The site on the DUF465 domain-containing protein from Flammeovirga sp. SJP92 posed a problem of mixed chemistry: a helical surface where leucine, isoleucine, methionine and phenylalanine lay beside charged side chains. A binder had to cover the greasy parts without stranding the charges away from water. The starting design was a three-helix minibinder of 94 residues.

Target sequence: MKIMLDEIESSFWEIIEELDNEILKEQKIIDQRSAKKQLLDFQRINQLKRQRQHILKVRDMFHTVNNN

Starting binder: SALDKAFEKYDRELSPLLEELERAQEDEGASPEEIEEIEARIAAVEESGFKEASKELIKLLESMVAERAKRGGDPATVARRKRAIQKLRDYLLQ

A model of the two together, with the target as the first chain:
Amino acid sequence: MKIMLDEIESSFWEIIEELDNEILKEQKIIDQRSAKKQLLDFQRINQLKRQRQHILKVRDMFHTVNNN
Amino acid sequence: SALDKAFEKYDRELSPLLEELERAQEDEGASPEEIEEIEARIAAVEESGFKEASKELIKLLESMVAERAKRGGDPATVARRKRAIQKLRDYLLQ
């Protein structure tokens, strides 16, 4: 059971790591764009960051249910 | 979104129970049985909230990877994310 919990934790962090990489790529794009396009890019980044917070909150709830 | 609504419901149901528990422990010398009943209600909300939020999170993650694949995302990255999502689905939605 401990090994299964570690695999679940790893799965959460694999998804987070991929999302963090995507955020970094979008941030680099912003530095190279006009102000109008930058607004659309900020909206995209904010969406990704919100998705990240959703994943983290469910992870926290998972640990609460499993007394971690 | 459906996930936001699940979080809002969870927070709304849990907050007054946590306040009730705190008052029972701090302001009154509540019996162990009274404390256990409040804790049981908290546990039920936590379990129910986790199950609902997990279901909606999996839907969100599946939608995210489908959108990435549709927009021509790198196939290796898409496959890796699909595997991680599948592991979460298998473990969280038993």

All structures and binding effects here were computed estimates that only experiments could confirm. Each mutant was built from and compared with the best design so far, called the reference. Mutated residues always belonged to the binder, and the residues they contacted to the target.

The first mutant was Phe50→Leu + Arg83→His + Ala84→Leu. Phe50 in helix 2 had rested on the target's Met61, Phe62 and Val65; in helix 3, Ala84 had touched Ile15 and Arg83 had no steady partner. The mutant was predicted to strengthen binding and became the reference. Leu50 kept the same partners and His83 grazed Ser11, while Leu84 spread over Ile8, Ser11, Phe12 and Ile15, with a backbone hydrogen bond to Ser11. The longer side chain probably covered hydrophobic surface beyond alanine's reach.

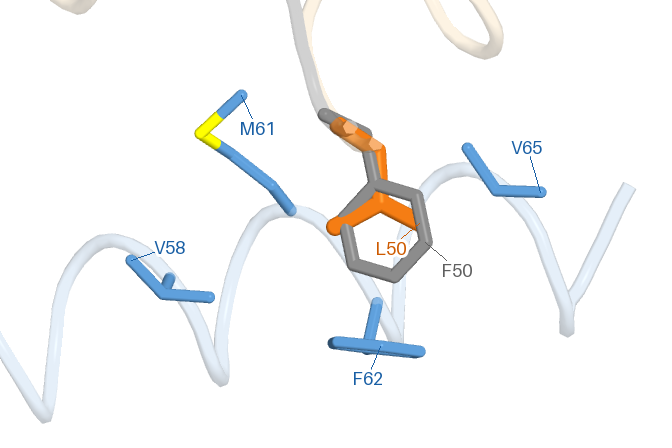
Phe50→Leu, with the old side chain gray, the new one orange, and the target's Val58, Met61, Phe62 and Val65 blue. Only one of the repeated predictions is pictured each time, with dashes for its possible hydrogen bonds; only those that persist from model to model count as bonds in the text.

Phe7→Val + Gly49→Tyr + Ser54→Tyr spanned helices 1 and 2. Phe7 had lain across the target's His54, Lys57, Val58 and Met61, while Gly49 had brushed Met61, and Ser54 Val58 and Phe62. This mutant ranked far lower. The pose shifted and Val7 had no steady contact, although Tyr49 reached Met61, Thr64 and Val65, and Tyr54 reached Ile8 and Phe62. Two bulky rings at formerly small positions may have displaced the binder.

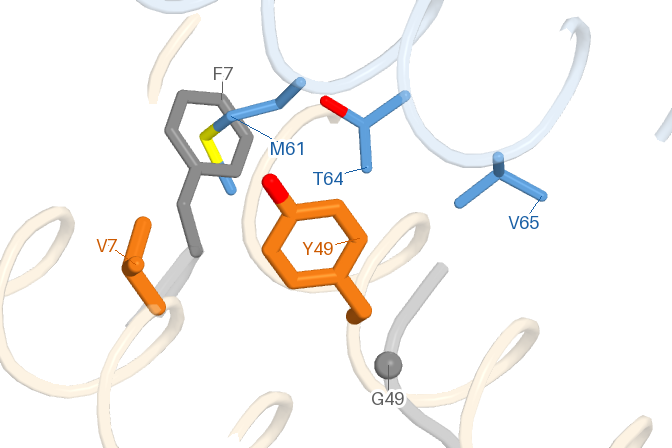
Phe7→Val and Gly49→Tyr near the target's Met61, Thr64 and Val65, with the old binder overlaid on the new pose.

In Tyr10→Val + Arg80→Asn + Lys87→Val, Tyr10 had leaned on the target's Met61. Arg80 had lain against Glu14 and salt-bridged Glu18, and Lys87 had paired with Glu7 and touched Ile8. By the model, the result was less likely to bind. Val10 hardly reached Met61, Asn80 kept only a hydrogen bond to Glu18, and Val87 met Glu7 and Ser11. Shorter side chains apparently sacrificed both packing and charge pairing.

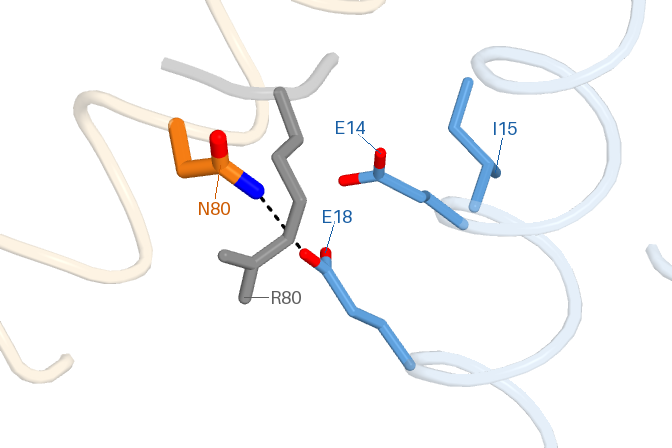
Arg80→Asn beside the target's Glu14, Ile15 and Glu18.

Glu36→Arg + Glu47→Met + Lys87→Leu also replaced the lysine that met the target's Glu7 and Ile8. In helix 2, Glu36 had no steady contact and Glu47 had grazed Val65. The mutant ranked higher and took over as the reference. Met47 settled on Val65, Leu87 lay against Glu7 and Ile8, and Arg36 stayed unengaged. The salt bridge to Glu7 thus seemed dispensable, perhaps offset by added hydrophobic packing.

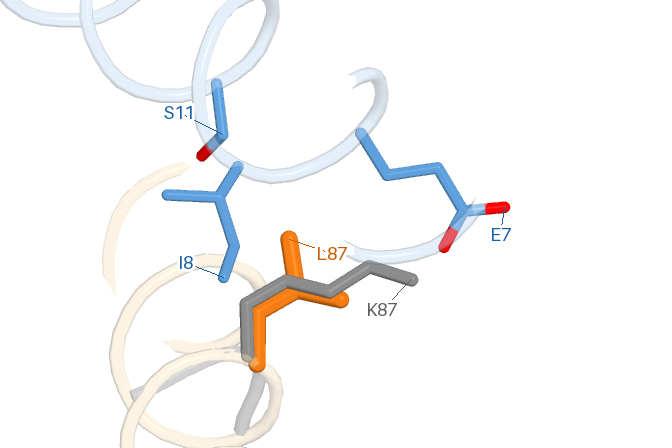
Lys87→Leu beside the target's Glu7, Ile8 and Ser11.

Of the residues changed in Ser48→Asp + Thr77→Arg + Leu93→Ala, only Thr77 in helix 3 had a steady partner, the target's Glu18. Predicted binding was essentially unchanged, so the reference stayed. Arg77 kept Glu18 and added a salt bridge to Glu22, while Asp48 and Ala93 remained unengaged. An ion pair at the edge of a site may be worth little when water competes for both charges.

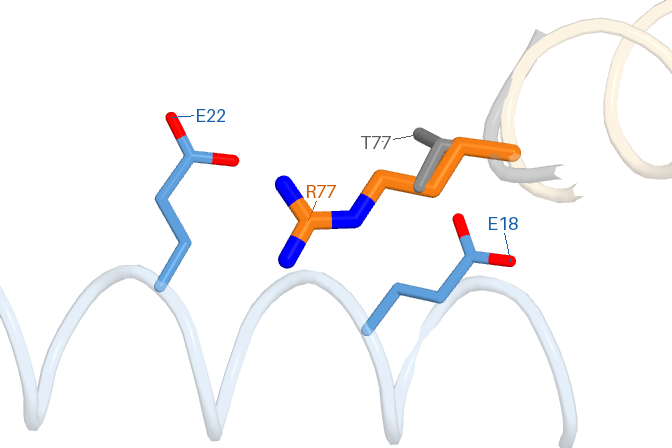
Thr77→Arg with the target's Glu18 and Glu22.

Leu3→Arg + Phe7→Tyr + Ser54→Arg + Leu87→Ile involved all three helices. Leu3 had touched the target's His54, Phe7 the patch from His54 to Met61, and Leu87 Glu7 and Ile8; Ser54 had sat lightly against Val58 and Phe62. This combination was far less likely to bind, by the model. No reliable pose emerged, leaving no contacts to interpret. One possible cost was forcing the large, charged Arg54 toward hydrophobic surface.

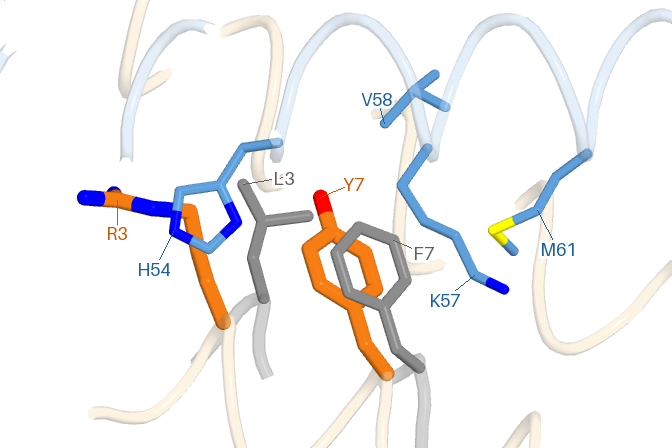
Phe7→Tyr and Leu3→Arg, with the target's His54, Lys57, Val58 and Met61.

Next came Gln25→Arg + Leu57→Val + Asp90→Ala + Tyr91→Phe. Gln25 had no steady partner, and Leu57 in helix 2 had packed against the target's Phe12 and Val58. Late in helix 3, Asp90 had grazed Met4 and Tyr91 had nestled among Met4, Leu5, Ile8 and Phe62. The mutations were predicted to stabilize the complex and were carried into the reference. Val57 and Phe91 kept their partners, Arg25 and Ala90 had none, and the binder's Leu60 and Met64 gained Ile55, though Met47 left Val65. Removing a hydroxyl from greasy surroundings may have helped, as may closer packing along helix 2.

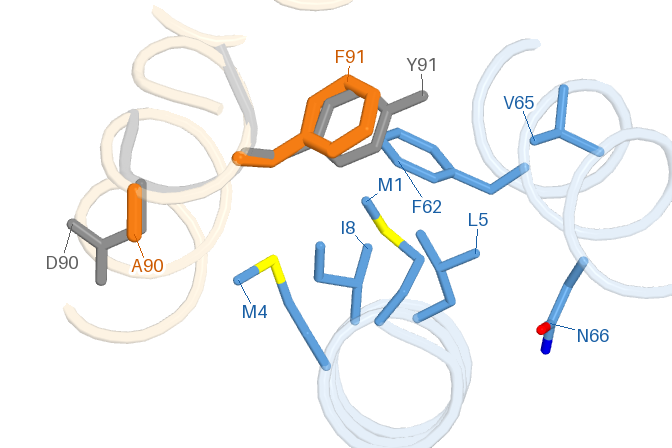
Tyr91→Phe and Asp90→Ala near the target's Met4, Leu5, Ile8 and Phe62.

Thr77→Asn + Leu88→Ile + Phe91→Pro lay entirely in helix 3. Thr77 had touched the target's Glu18, Leu88 Phe12 and Phe62, and Phe91 the cluster around Leu5. The mutant ranked far below the reference. Pro91 lost Met4 and Leu5, Ile88 exchanged Phe62 for Ile8, and Asn77 scarcely met Glu18. Proline covered less surface and, lacking a backbone NH, may also have disturbed the helix.

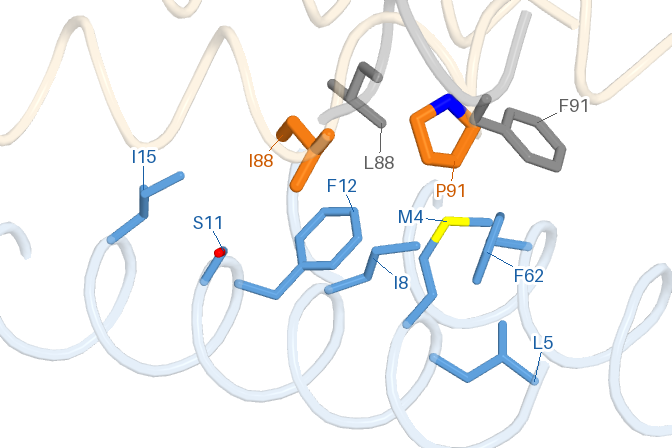
Phe91→Pro and Leu88→Ile among the target's Met4, Leu5, Ile8, Phe12 and Phe62.

In Phe7→Val + Leu84→Glu + Leu88→Phe, Phe7 had covered the target's His54, Lys57, Val58 and Met61, Leu84 had covered Ser11, Phe12 and Ile15, and Leu88 had met Phe12 and Phe62. A large weakening of binding was predicted. Val7 reached only His54 and Lys57, and Phe88 traded Phe62 for Ile8. Glu84 kept just Ser11 and sat near Glu14, probably adding repulsion to the lost packing.

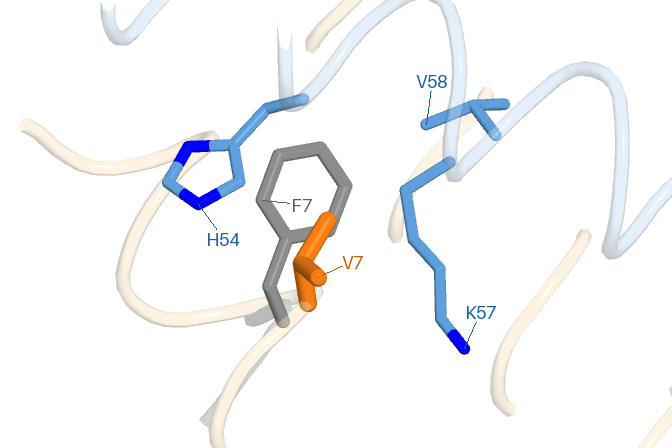
Phe7→Val near the target's His54, Lys57 and Val58, with the old binder overlaid on the new pose.

Phe7→His + Glu67→Ile + Arg81→Lys + Leu84→Ile altered those same contacts of Phe7 and Leu84, along with two salt bridges. Glu67 in helix 2 had paired with the target's Arg44, and Arg81 in helix 3 with Glu18 while touching Ile15. The set was predicted to destabilize the complex greatly. His7 lost Val58 and Met61, Ile67 had no partner, and Lys81 kept only its bridge. Ile84 retained leucine's partners, so the other losses offered the likelier explanation.

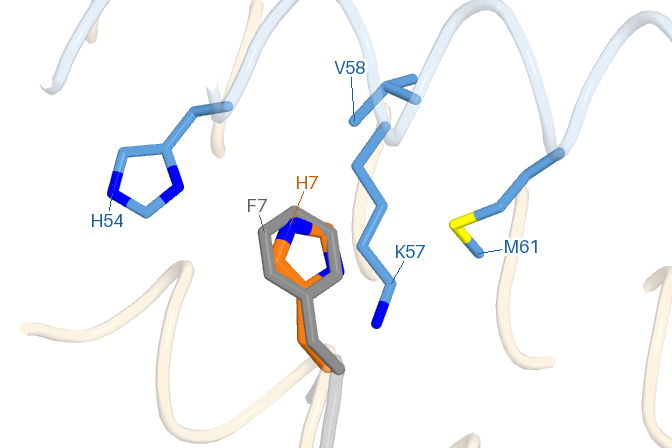
Phe7→His with the target's His54, Lys57, Val58 and Met61.

Phe7→His + Leu50→Tyr + Gln94→Tyr combined the helix 1 ring with Leu50, which had touched the target's Met61, Phe62 and Val65, and the terminal Gln94, which had touched Met1 and Met4. It ranked much lower. His7 held only Lys57, Tyr50 lost Phe62, and Tyr94 lost Met4. Phenylalanine had reached all of Leu50's partners in the starting design, so polarity, more than ring size, may have been the difficulty there.

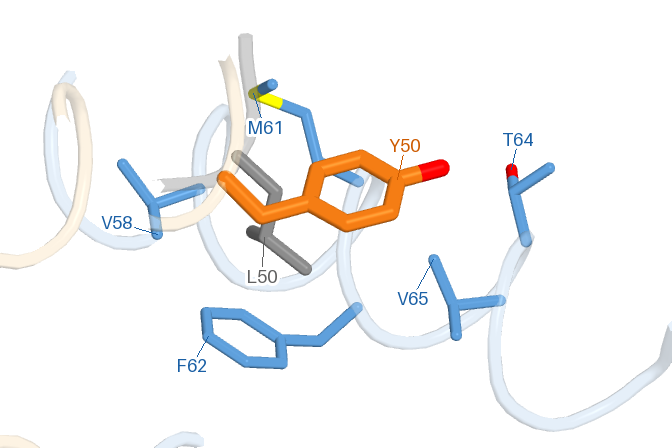
Leu50→Tyr beside the target's Val58, Met61, Phe62 and Val65.

Before Asp11→Lys + Met64→Trp + Arg80→Ser, Asp11 in helix 1 had salt-bridged the target's Lys57. Met64 in helix 2 had spanned Leu19, Gln51 and Ile55, and Arg80 had engaged Glu14 and Glu18. The mutant was predicted to weaken binding. Lys11 found no partner, Trp64 touched only Gln51, and Ser80 kept both glutamates without a salt bridge. Lost ion pairs and a rigid ring replacing flexible methionine were both plausible costs.

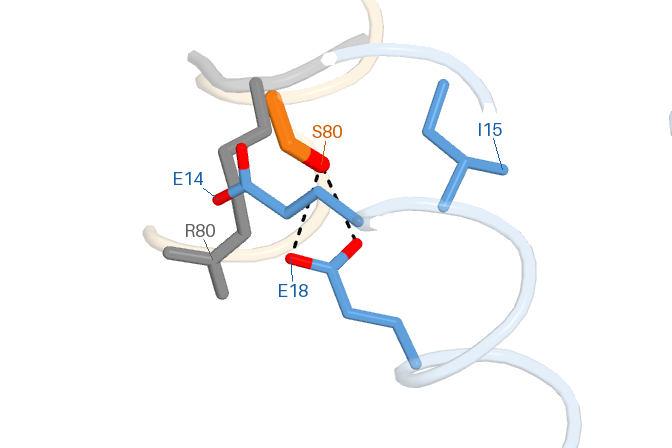
Arg80→Ser near the target's Glu14, Ile15 and Glu18.

Phe7→Leu + Leu61→Asn + Met64→Arg changed Phe7 on its patch around the target's Val58, Leu61 where it skimmed Ile15 and Ile55, and Met64 on Leu19, Gln51 and Ile55. The model judged this mutant much less likely to bind. Leu7 lost Val58, Asn61 touched nothing steadily, and Arg64 abandoned methionine's partners for a salt bridge with Glu22. That bridge apparently could not make up for the uncovered hydrophobic surface.

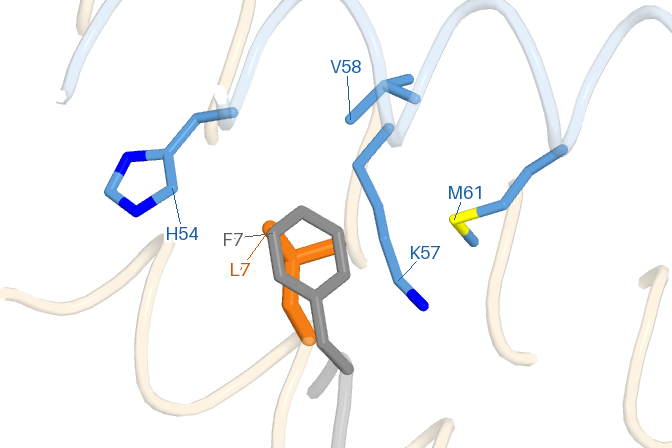
Phe7→Leu with the target's His54, Lys57, Val58 and Met61.

Leu50→Ala + Glu67→Asp + Leu84→Ala shortened three side chains. Leu50 had covered the target's Met61, Phe62 and Val65, Glu67 had paired with Arg44, and Leu84 had covered Ser11, Phe12 and Ile15. Predicted binding weakened sharply. Ala50 kept only Phe62 and Ala84 only Phe12. Asp67 lost the bridge, presumably being too short to reach.

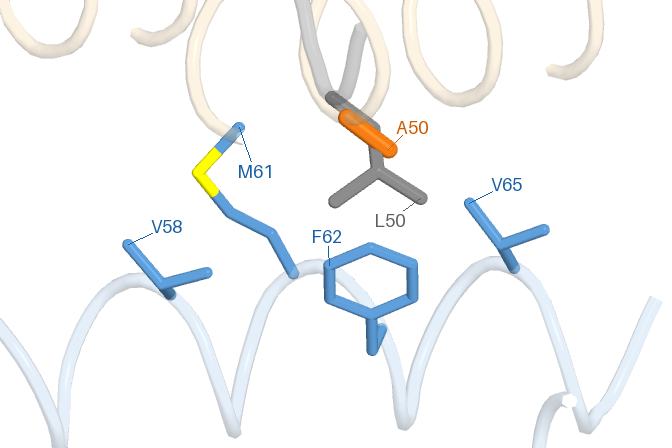
Leu50→Ala beside the target's Val58, Met61, Phe62 and Val65.

Leu50→Ala + Arg71→Ser + Leu84→Ala trimmed the same two leucines, together with Arg71 in helix 2, which had paired with the target's Glu22 while lying near the like-charged Arg44. The complex was predicted to be far less stable. Ala50 again held only Phe62, Ala84 made only glancing contacts, and Ser71 had no partner. The shared pair of alanines was the likeliest cause in both mutants, though their separate effects remained unknown.

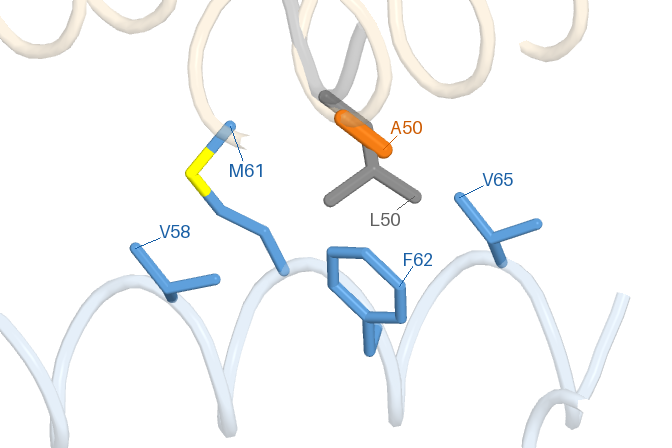
Leu50→Ala in this mutant, with the target's Val58, Met61, Phe62 and Val65.

In Thr77→Asn + Arg80→Asn + Leu87→Tyr, Thr77 had touched the target's Glu18, Arg80 had bridged it and lain against Glu14, and Leu87 had met Glu7 and Ile8. The mutant fell far down the ranking. Asn77 kept Glu18, but Asn80 left it and hydrogen-bonded to Glu14. Tyr87 reached Met4, Ile8 and Phe62, while the binder's Leu60 and Met64 lost Ile55. The missing salt bridge and disturbed packing may both have contributed.

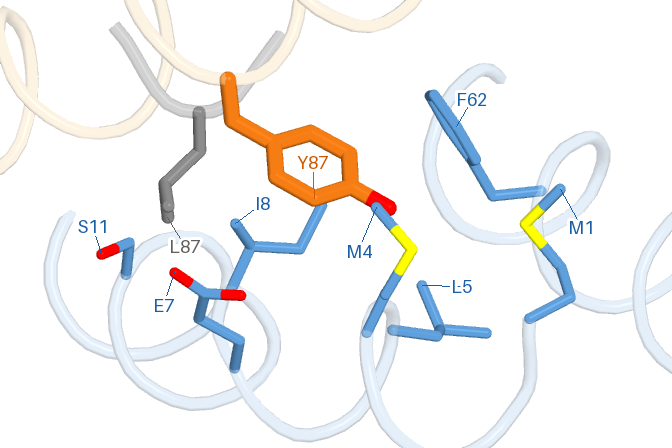
Leu87→Tyr among the target's Met4, Glu7, Ile8 and Phe62.

Leu3→Met + Glu67→Leu + Leu84→Tyr replaced residues that had met the target's His54, Arg44 and the patch around Phe12, respectively. By the model, binding became much less likely. Met3 added Val58, but Leu67 had no partner, and Tyr84 left Phe12 and Ile15 to hydrogen-bond with Glu14. Tyrosine probably fitted poorly where leucine had lain.

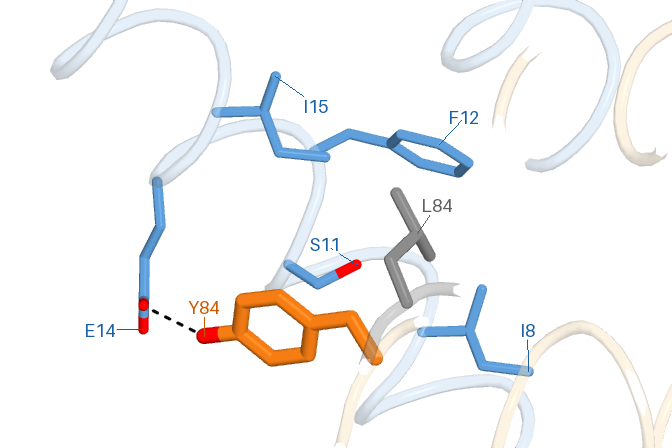
Leu84→Tyr near the target's Ser11, Phe12, Glu14 and Ile15.

The best design overall was the reference created by Gln25→Arg + Leu57→Val + Asp90→Ala + Tyr91→Phe, which also carried Phe50→Leu + Arg83→His + Ala84→Leu and Glu36→Arg + Glu47→Met + Lys87→Leu. It ranked far above the start, with a confidently predicted interface.

Final binder: SALDKAFEKYDRELSPLLEELERAREDEGASPEEIREIEARIAAVEMSGLKEASKEVIKLLESMVAERAKRGGDPATVARRKHLIQLLRAFLLQ

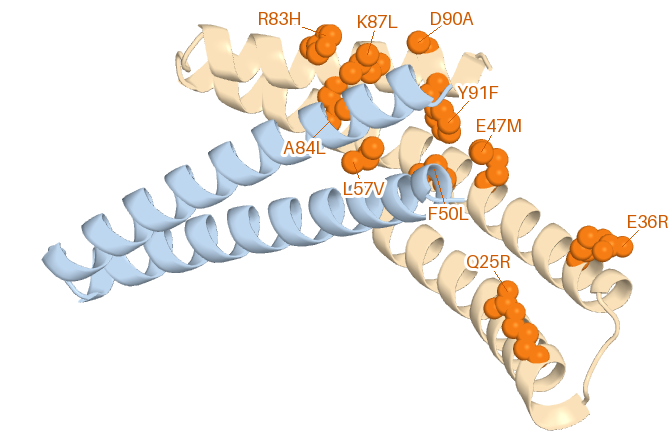
The final complex, with the target pale blue, the binder pale orange, and side chains that differ from the start as orange spheres.

Although no mutation was tested alone, the predictions favored a broad hydrophobic face on the binder. Phe7 lay over the target's His54, Lys57, Val58 and Met61, and every mutant replacing it ranked far lower. Leucine suited position 50 against Met61, Phe62 and Val65, and position 84 against Phe12 and Ile15. The binder's Val57, Met64, Leu87, Leu88 and Phe91 completed the cover with nonpolar side chains.

Around that face, the predictions favored keeping the binder's Asp11 opposite the target's Lys57, Glu67 opposite Arg44, and Arg80 and Arg81 opposite Glu18, whereas a mutant adding a bridge to Glu22 brought no gain. They disfavored combinations that shrank the leucines at 50 and 84, put charged or polar groups in their place, crowded position 54, placed proline at 91, or traded hydrophobic coverage for a peripheral salt bridge.